Designing a nanobody against MOCS2A

How does a protein grip a surface that mixes oily side chains with charged ones? Covering the oily parts pays, but a polar group stripped of its water needs a new partner. That was the problem posed by this site on MOCS2A from Neoheterodontei, and the binder was a 120-residue nanobody. Every structure and every binding outcome here was computed, and none was measured.

The target: MGELVKITVLFFAKSRELVGNKSSELEVKSDVRPTDLLQSIISKHNSLQILSGSLLLSINEDYVDINSEEIVSLKSGDTVAVIPPISGG

The starting nanobody: QVQLQESGGGSVQAGGSLRLSCVASGSSFPNYFMDWYRQAPGKQRELVAGISSRGGTIYGDFVKGRFTISRDNAKNTVYLQMDSLKPEDTAVYYCAARVLDSDNDLLLYWGHGTQVTVSS

Folding the sequences together gives this model.
């Protein structure tokens, strides 16, 4: 059963500039695919759409493979970081 | 302050293997996210692999199972095992450390880079 949980989403670098805040709160289903979690974040923060093919994701300081079909389990109070990859040099 | 030093680069024929190492200074290594990036001439630096402090790994799409990132916290070292190398993997490979801290946005440290050259 996928209940709703409240998570804190953290933004860094270009993603923070696009969103205009360091963090946001979001209600999501507790059991989600990483790609669905990312889409929920982008739906709340449309400005991230321009980065949608390049964002990195972590949950509670652990990298998550966005391309994995494995379900991740979230709890209220979990922290999700949205990190653009660093490019250029 | 974190200093990073890569090693293990060199020349190899296509189909060959190399293992890169990156040694970090500092006692907080187990808390770092460690990444490998690469940059070929005329191209932007791109993510190759990352390993979080808790051991989760990510890979760039071009890796397709050919590379494996790992870490040894006792040696303050992150590794990149590169198998089935192709000429398009030719680049300077950089180690990077990310520190995510609720009091700081993002602290980022770069190594000096090590050259990998893959000949056909």
């Amino acid at each position: 059963m996928g209940e709703l949980v409240k998570i804190t989403v953290l933004f860094f670098a270009k993603s923070r500039e696009l969103v205009g805040n360091k963090s946001s709160e979001l209600e999501v289903k507790s059991d989600v695919r990483p790609t669905d979690l990312l889409q929920s974040i982008i739906s709340k923060h449309n400005s991230l759409q321009i980065l949608s093919g390049s964002l990195l994701l972590s949950i509670n300081e652990d990298y998550v493979d966005i391309n994995s079909e494995e379900i991740v389990s979230l709890k209220s109070g979990d922290t999700v970081a949205v990190i653009p990859p660093i490019s250029g040099g | 302050q974190v200093q990073l030093q890569e090693s293990g680069g060199g020349s190899v024929q296509a189909g060959g293997s190399l293992r890169l190492s990156c040694v970090a200074s500092g006692s907080s290594f187990p808390n770092y996210f460690m990444d490998w990036y690469r940059q070929a001439p005329g191209k932007q630096r791109e993510l190759v692999a990352g390993i979080s402090s808790r051991g989760g790994t990510i890979y760039g799409d071009f890796v397709k199972g050919r590379f494996t990132i790992s870490r040894d916290n006792a040696k303050n070292t992150v590794y990149l095992q590169m198998d089935s190398l192709k000429p398009e993997d030719t680049a300077v490979y950089y180690c990077a450390a990310r520190v995510l801290d609720s009091d700081n946005d993002l602290l980022l440290y770069w190594g000096h880079g090590t050259q990998v050259t893959v000949s056909s």

Numbering runs sequentially along each chain rather than by an antibody scheme. All swaps were in the binder, and each trial was built on and compared with the best design so far, called the reference.

Trial 1. S52I and R54Y, both in CDR2, gave a large predicted loss. In the reference, binder S52 hydrogen-bonded to target D62 and the backbone of Y63, while binder R54 bonded to the target's N60 backbone. The variant could not be placed reliably, so its contacts were unknown. Isoleucine has no hydroxyl to offer, but the swaps were not separated.

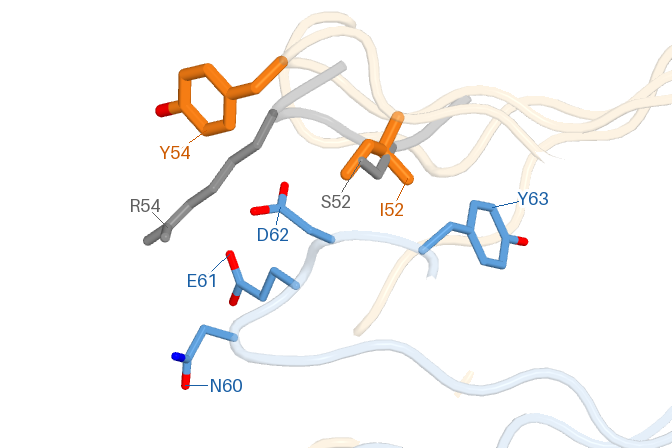
S52I and R54Y near target N60, E61, D62 and Y63, with old side chains gray, new ones orange and target residues blue. These views use one predicted model apiece and draw its polar contacts as dashes; only those that persist from model to model count as bonds in the text.

Trial 2. With G55H and G56S in CDR2, computed binding went down. Binder H55 found no lasting contact. Binder G56 had bonded to target D62 through its backbone; the serine bonded to D62 and the Y63 backbone, but binder S52 lost its bonds to both. The loop seemed to have traded one set of bonds for another at a net cost.

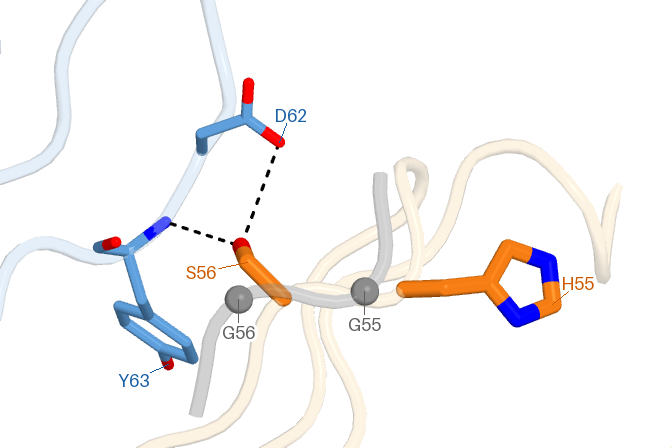
G56S and G55H beside target D62 and Y63.

Trial 3. D105T, in CDR3, brought a predicted loss. The aspartate had formed salt bridges with target R16, on a helix, and K22, in a loop. Neutral threonine only grazed R16, suggesting that this basic patch favored a negative partner.

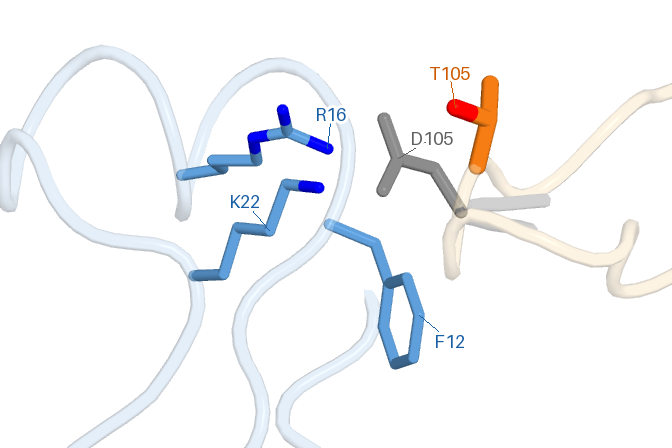
D105T with target F12, R16 and K22.

Trial 4. S52F alone sent computed binding sharply down. No trustworthy complex emerged. The serine had sat against target D62 and Y63 and bonded to both, so a bulky ring without a hydroxyl probably failed on size, chemistry or both.

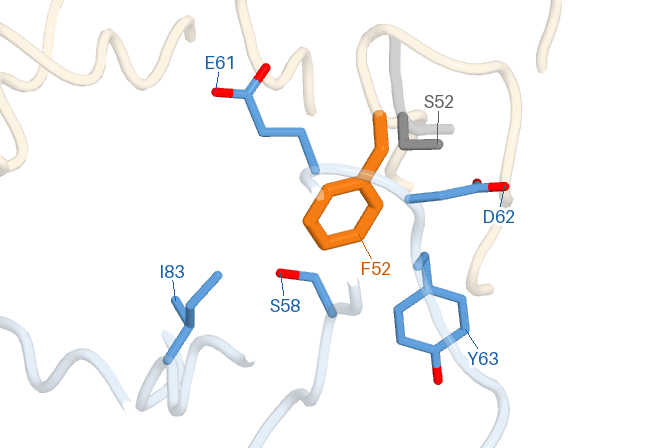
S52F among target S58, E61, D62, Y63 and I83.

Trial 5. Pairing R54L in CDR2 with L108F in CDR3 lowered computed binding. Binder L54 still lay against target D62 but lacked the arginine's bond to the N60 backbone. Binder F108 covered target I86 as the leucine had. The missing bond was a plausible cause, though neither swap was tested alone.

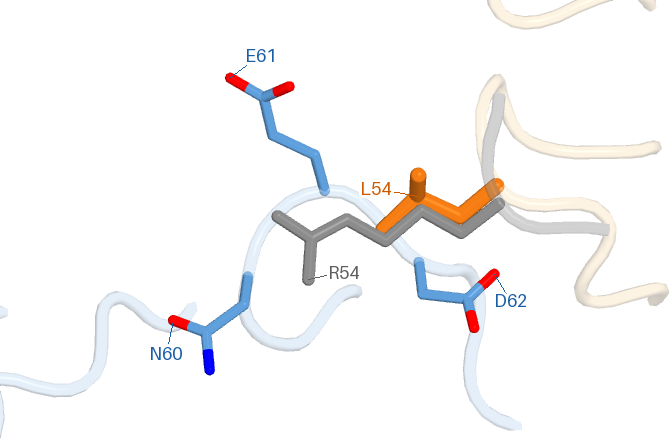
R54L next to target N60, E61 and D62.

Trial 6. D35T in CDR1 and I58L in CDR2 produced a large predicted loss. Binder D35 had hydrogen-bonded to target Y63, and binder I58 had rested on target L56 and Y63. With no dependable model of the variant, the cause stayed open, but both swaps altered the surroundings of the same tyrosine.

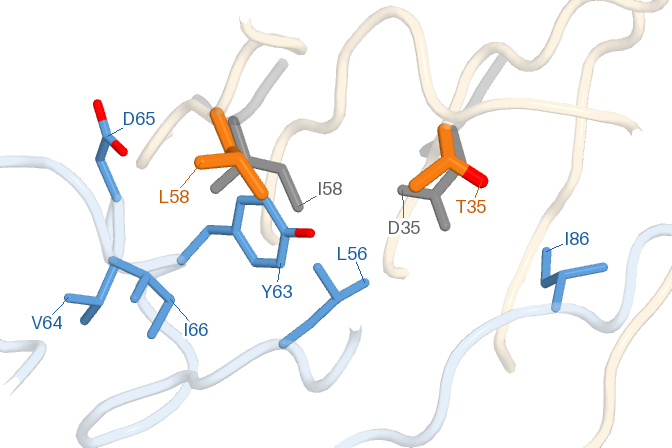
I58L and D35T with target L56, Y63, V64, D65, I66 and I86.

Trial 7. F33Y in CDR1 and L106A in CDR3 gave a predicted gain. Binder Y33 kept the ring's contacts with target S58, E61 and Y63, added a hydrogen bond to S58 and reached I83. Binder A106 still touched target F12, and CDR2 gained bonds to the target's E61 backbone. The new hydroxyl was an attractive explanation, although the pair shared the credit. This became the reference.

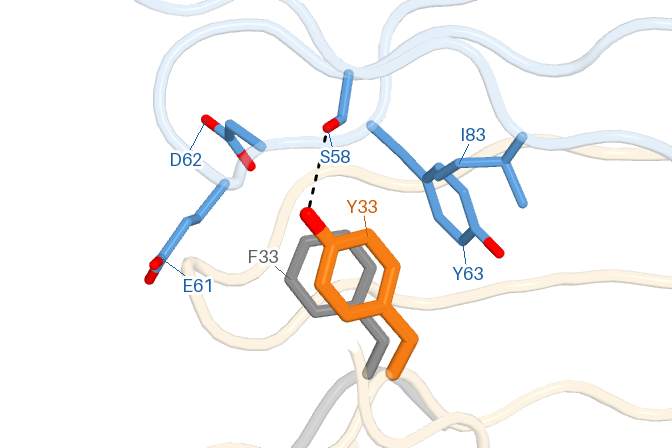
F33Y among target S58, E61, D62, Y63 and I83.

Trial 8. Computed binding fell steeply with G50A in CDR2 and A106P in CDR3. Binder A50 pressed on target Y63, which the glycine had hardly reached, and binder P106 touched target A13 as well as F12. Meanwhile binder D35 lost its bond to Y63, and binder D103 its salt bridge to target K22. Added packing may have displaced more valuable polar contacts.

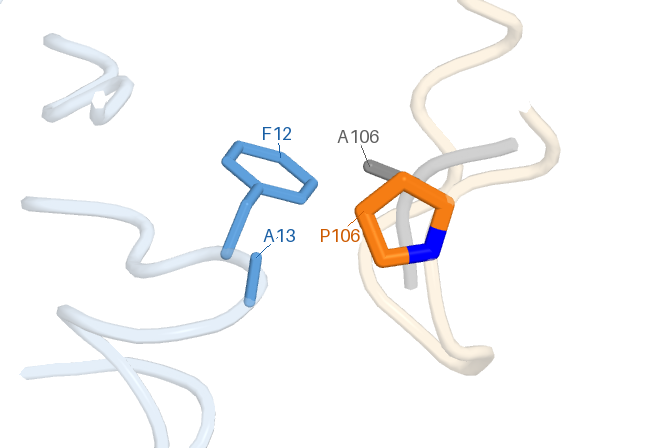
A106P beside target F12 and A13.

Trial 9. G56R in CDR2 and R98H in CDR3 led to a large predicted loss. Binder R98 had bonded to target Y63 and the P84 backbone while lying across I83 and I86. The variant's placement was too uncertain to read. Histidine may have been too short for that job, or arginine too large for the glycine's place beside target D62.

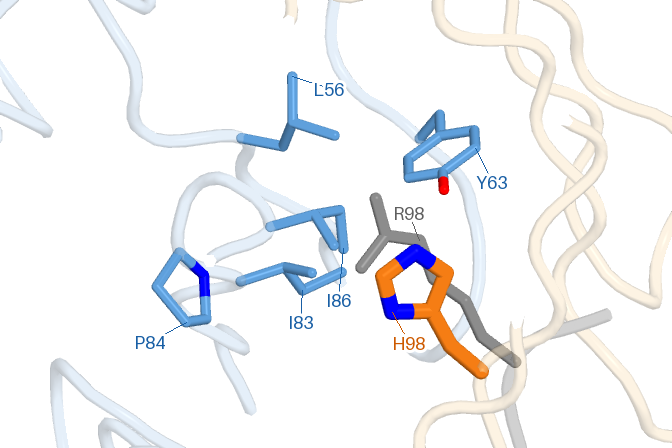
R98H with target L56, Y63, I83, P84 and I86.

Trial 10. L108N raised computed binding. Asparagine lay against target I86 just as leucine had, and binder R98 lost its contact with target I83. The contacts did not explain the gain, but this position evidently did not need an oily side chain. The swap joined the reference.

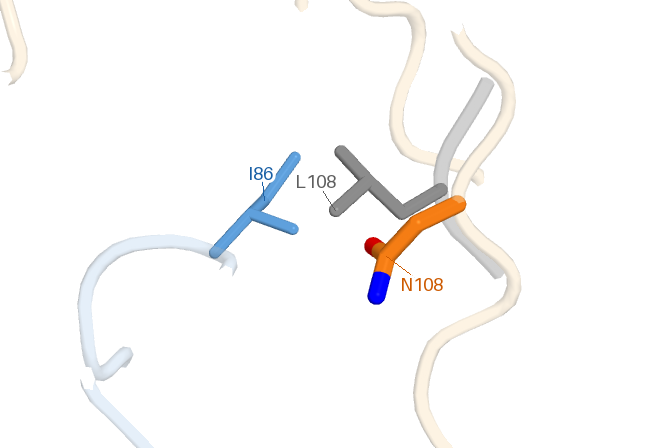
L108N next to target I86.

Trial 11. For Y33R, the result was a large predicted loss. Arginine kept the hydrogen bond to target S58 and still met E61 and Y63, but no longer packed against S58, and CDR2 lost its bonds to the target's E61 backbone. The hydrogen bond alone was apparently not enough; the flat ring seemed to matter.

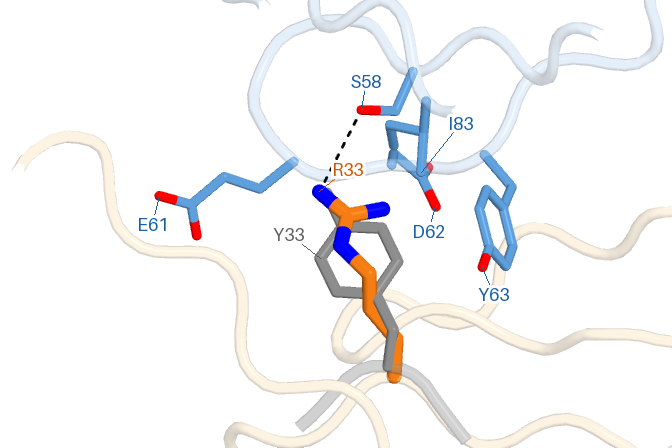
Y33R among target S58, E61, D62, Y63 and I83.

Trial 12. Computed binding went down with D105W. Tryptophan still leaned on target R16, but gave up the aspartate's salt bridge there and its bond to the target's A13 backbone. New contacts from binder N104 to target F12 and K22 did not compensate. As with threonine, removing the carboxylate was the likely cost.

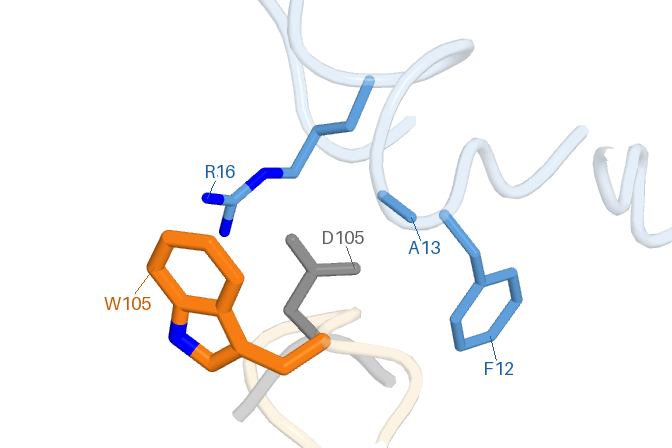
D105W with target F12, A13 and R16.

Trial 13. G56F in CDR2 and S102G in CDR3 caused a large predicted loss. Binder F56 packed against target D62 in place of the glycine's backbone bond, and binder S52 lost its bonds to D62 and the Y63 backbone. Binder G102 kept a backbone bond to target R16 but left L10. The CDR2 disruption echoed trial 2, though either swap could have contributed.

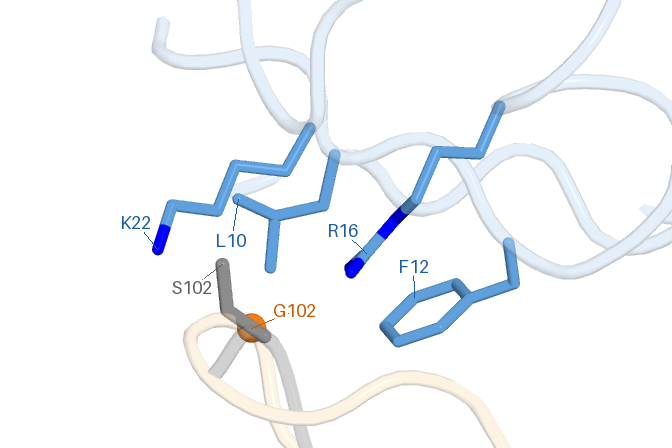
S102G near target L10, F12, R16 and K22.

Trial 14. I51A in CDR2 and S102R in CDR3 yielded a predicted gain. Binder position 51 stayed marginal to target Y63, and R102 repeated the serine's contacts with target L10 and R16. The differences lay elsewhere: in the binder framework, Y37 reached target P85 and D61 bonded to target N67, while binder R54 shifted its bonding from the target's E61 backbone to that of N60. The binder may have settled slightly differently. Both swaps entered the reference.

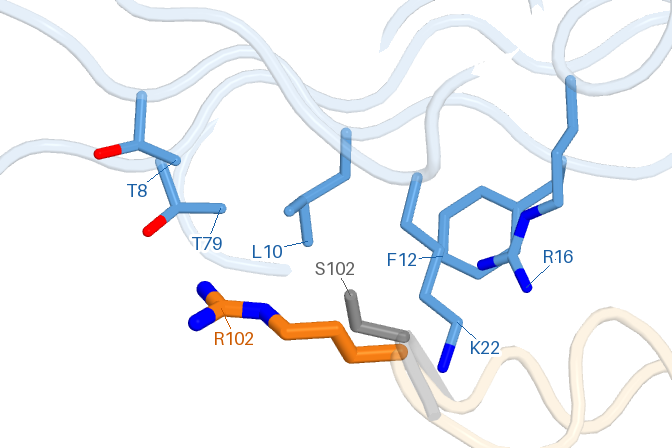
S102R with target T8, L10, F12, R16, K22 and T79.

Trial 15. A51Q in CDR2 with D101Y in CDR3 took computed binding down. Both positions only brushed the target before and after, 51 at target Y63 and 101 around F12. Binder R102 lost its backbone bond to target R16, while CDR2 regained bonds to the target's E61 backbone. Any effect was probably indirect, through loop shape.

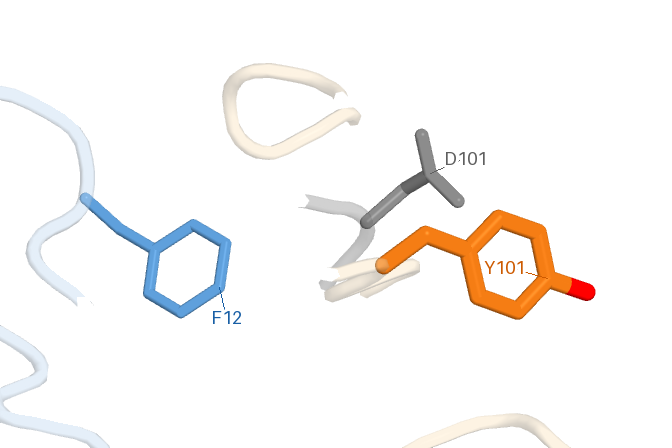
D101Y beside target F12.

Trial 16. A large predicted loss followed S52P in CDR2 and D103N in CDR3. Proline packed against target E61, D62 and Y63 but made neither of the serine's hydrogen bonds, and binder G56 let go of D62. Neutral N103 gave up the salt bridge to target K22. Polar contacts vanished in both loops, so neither swap could be singled out.

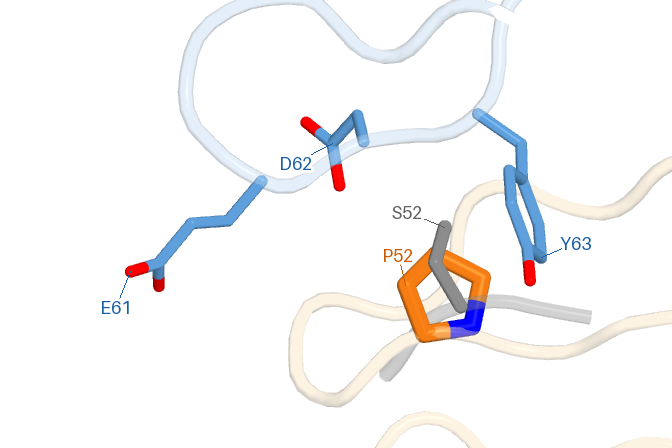
S52P against target E61, D62 and Y63.

Trial 17. R102P and N108L, both in CDR3, reduced computed binding. Each kept its predecessor's contacts, P102 with target L10 and R16, and L108 with target I86. The framework's contacts with target P85 and N67 disappeared, as did binder R98's bond to the P84 backbone. The result agreed with trial 10's preference for asparagine, though proline may also have contributed.

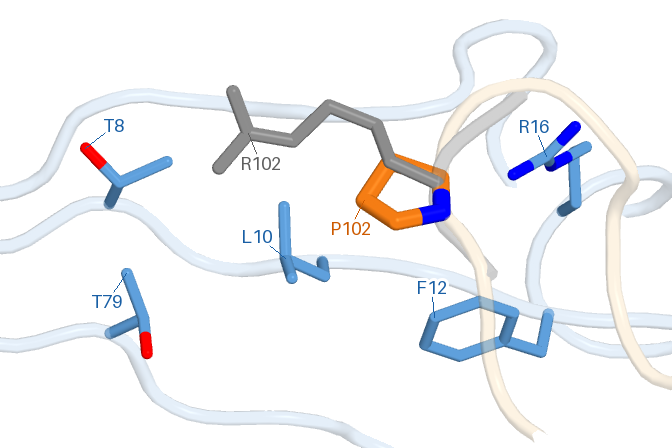
R102P with target T8, L10, F12, R16 and T79.

The best design was the reference from trial 14, carrying F33Y, I51A, S102R, L106A and L108N. Its interface was modelled with confidence, and its predicted binding was far better than the starting design's.

Its sequence: QVQLQESGGGSVQAGGSLRLSCVASGSSFPNYYMDWYRQAPGKQRELVAGASSRGGTIYGDFVKGRFTISRDNAKNTVYLQMDSLKPEDTAVYYCAARVLDRDNDALNYWGHGTQVTVSS

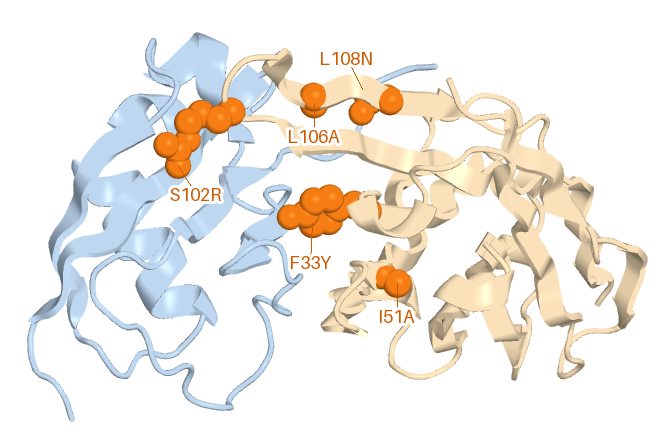
The whole final complex, with the target pale blue, the binder pale orange and side chains that differ from the start as orange spheres.

So what did this target want? Around target S58 and the loop from N60 to Y63, the predictions favored an aromatic ring at binder 33, with tyrosine able to bond to S58, and a small hydroxyl at 52. They also favored keeping binder D35, R54, G56 and I58, although those were changed only in pairs.

On the target's hydrophobic stretch from I83 to I86, the favored design used the long side chain of binder R98, framework aromatics Y37 and W110, and asparagine rather than leucine at 108. Binder L100 covered target F12 and I83. Near target R16 and K22, the predictions favored aspartate at binder 105 and, less certainly, at 103.

They argued against bulk or proline at binder 52, replacing the glycine at 56, arginine at 33, and neutralizing the CDR3 acids that faced the basic patch. In these models, extra packing did not make up for lost hydrogen bonds and salt bridges.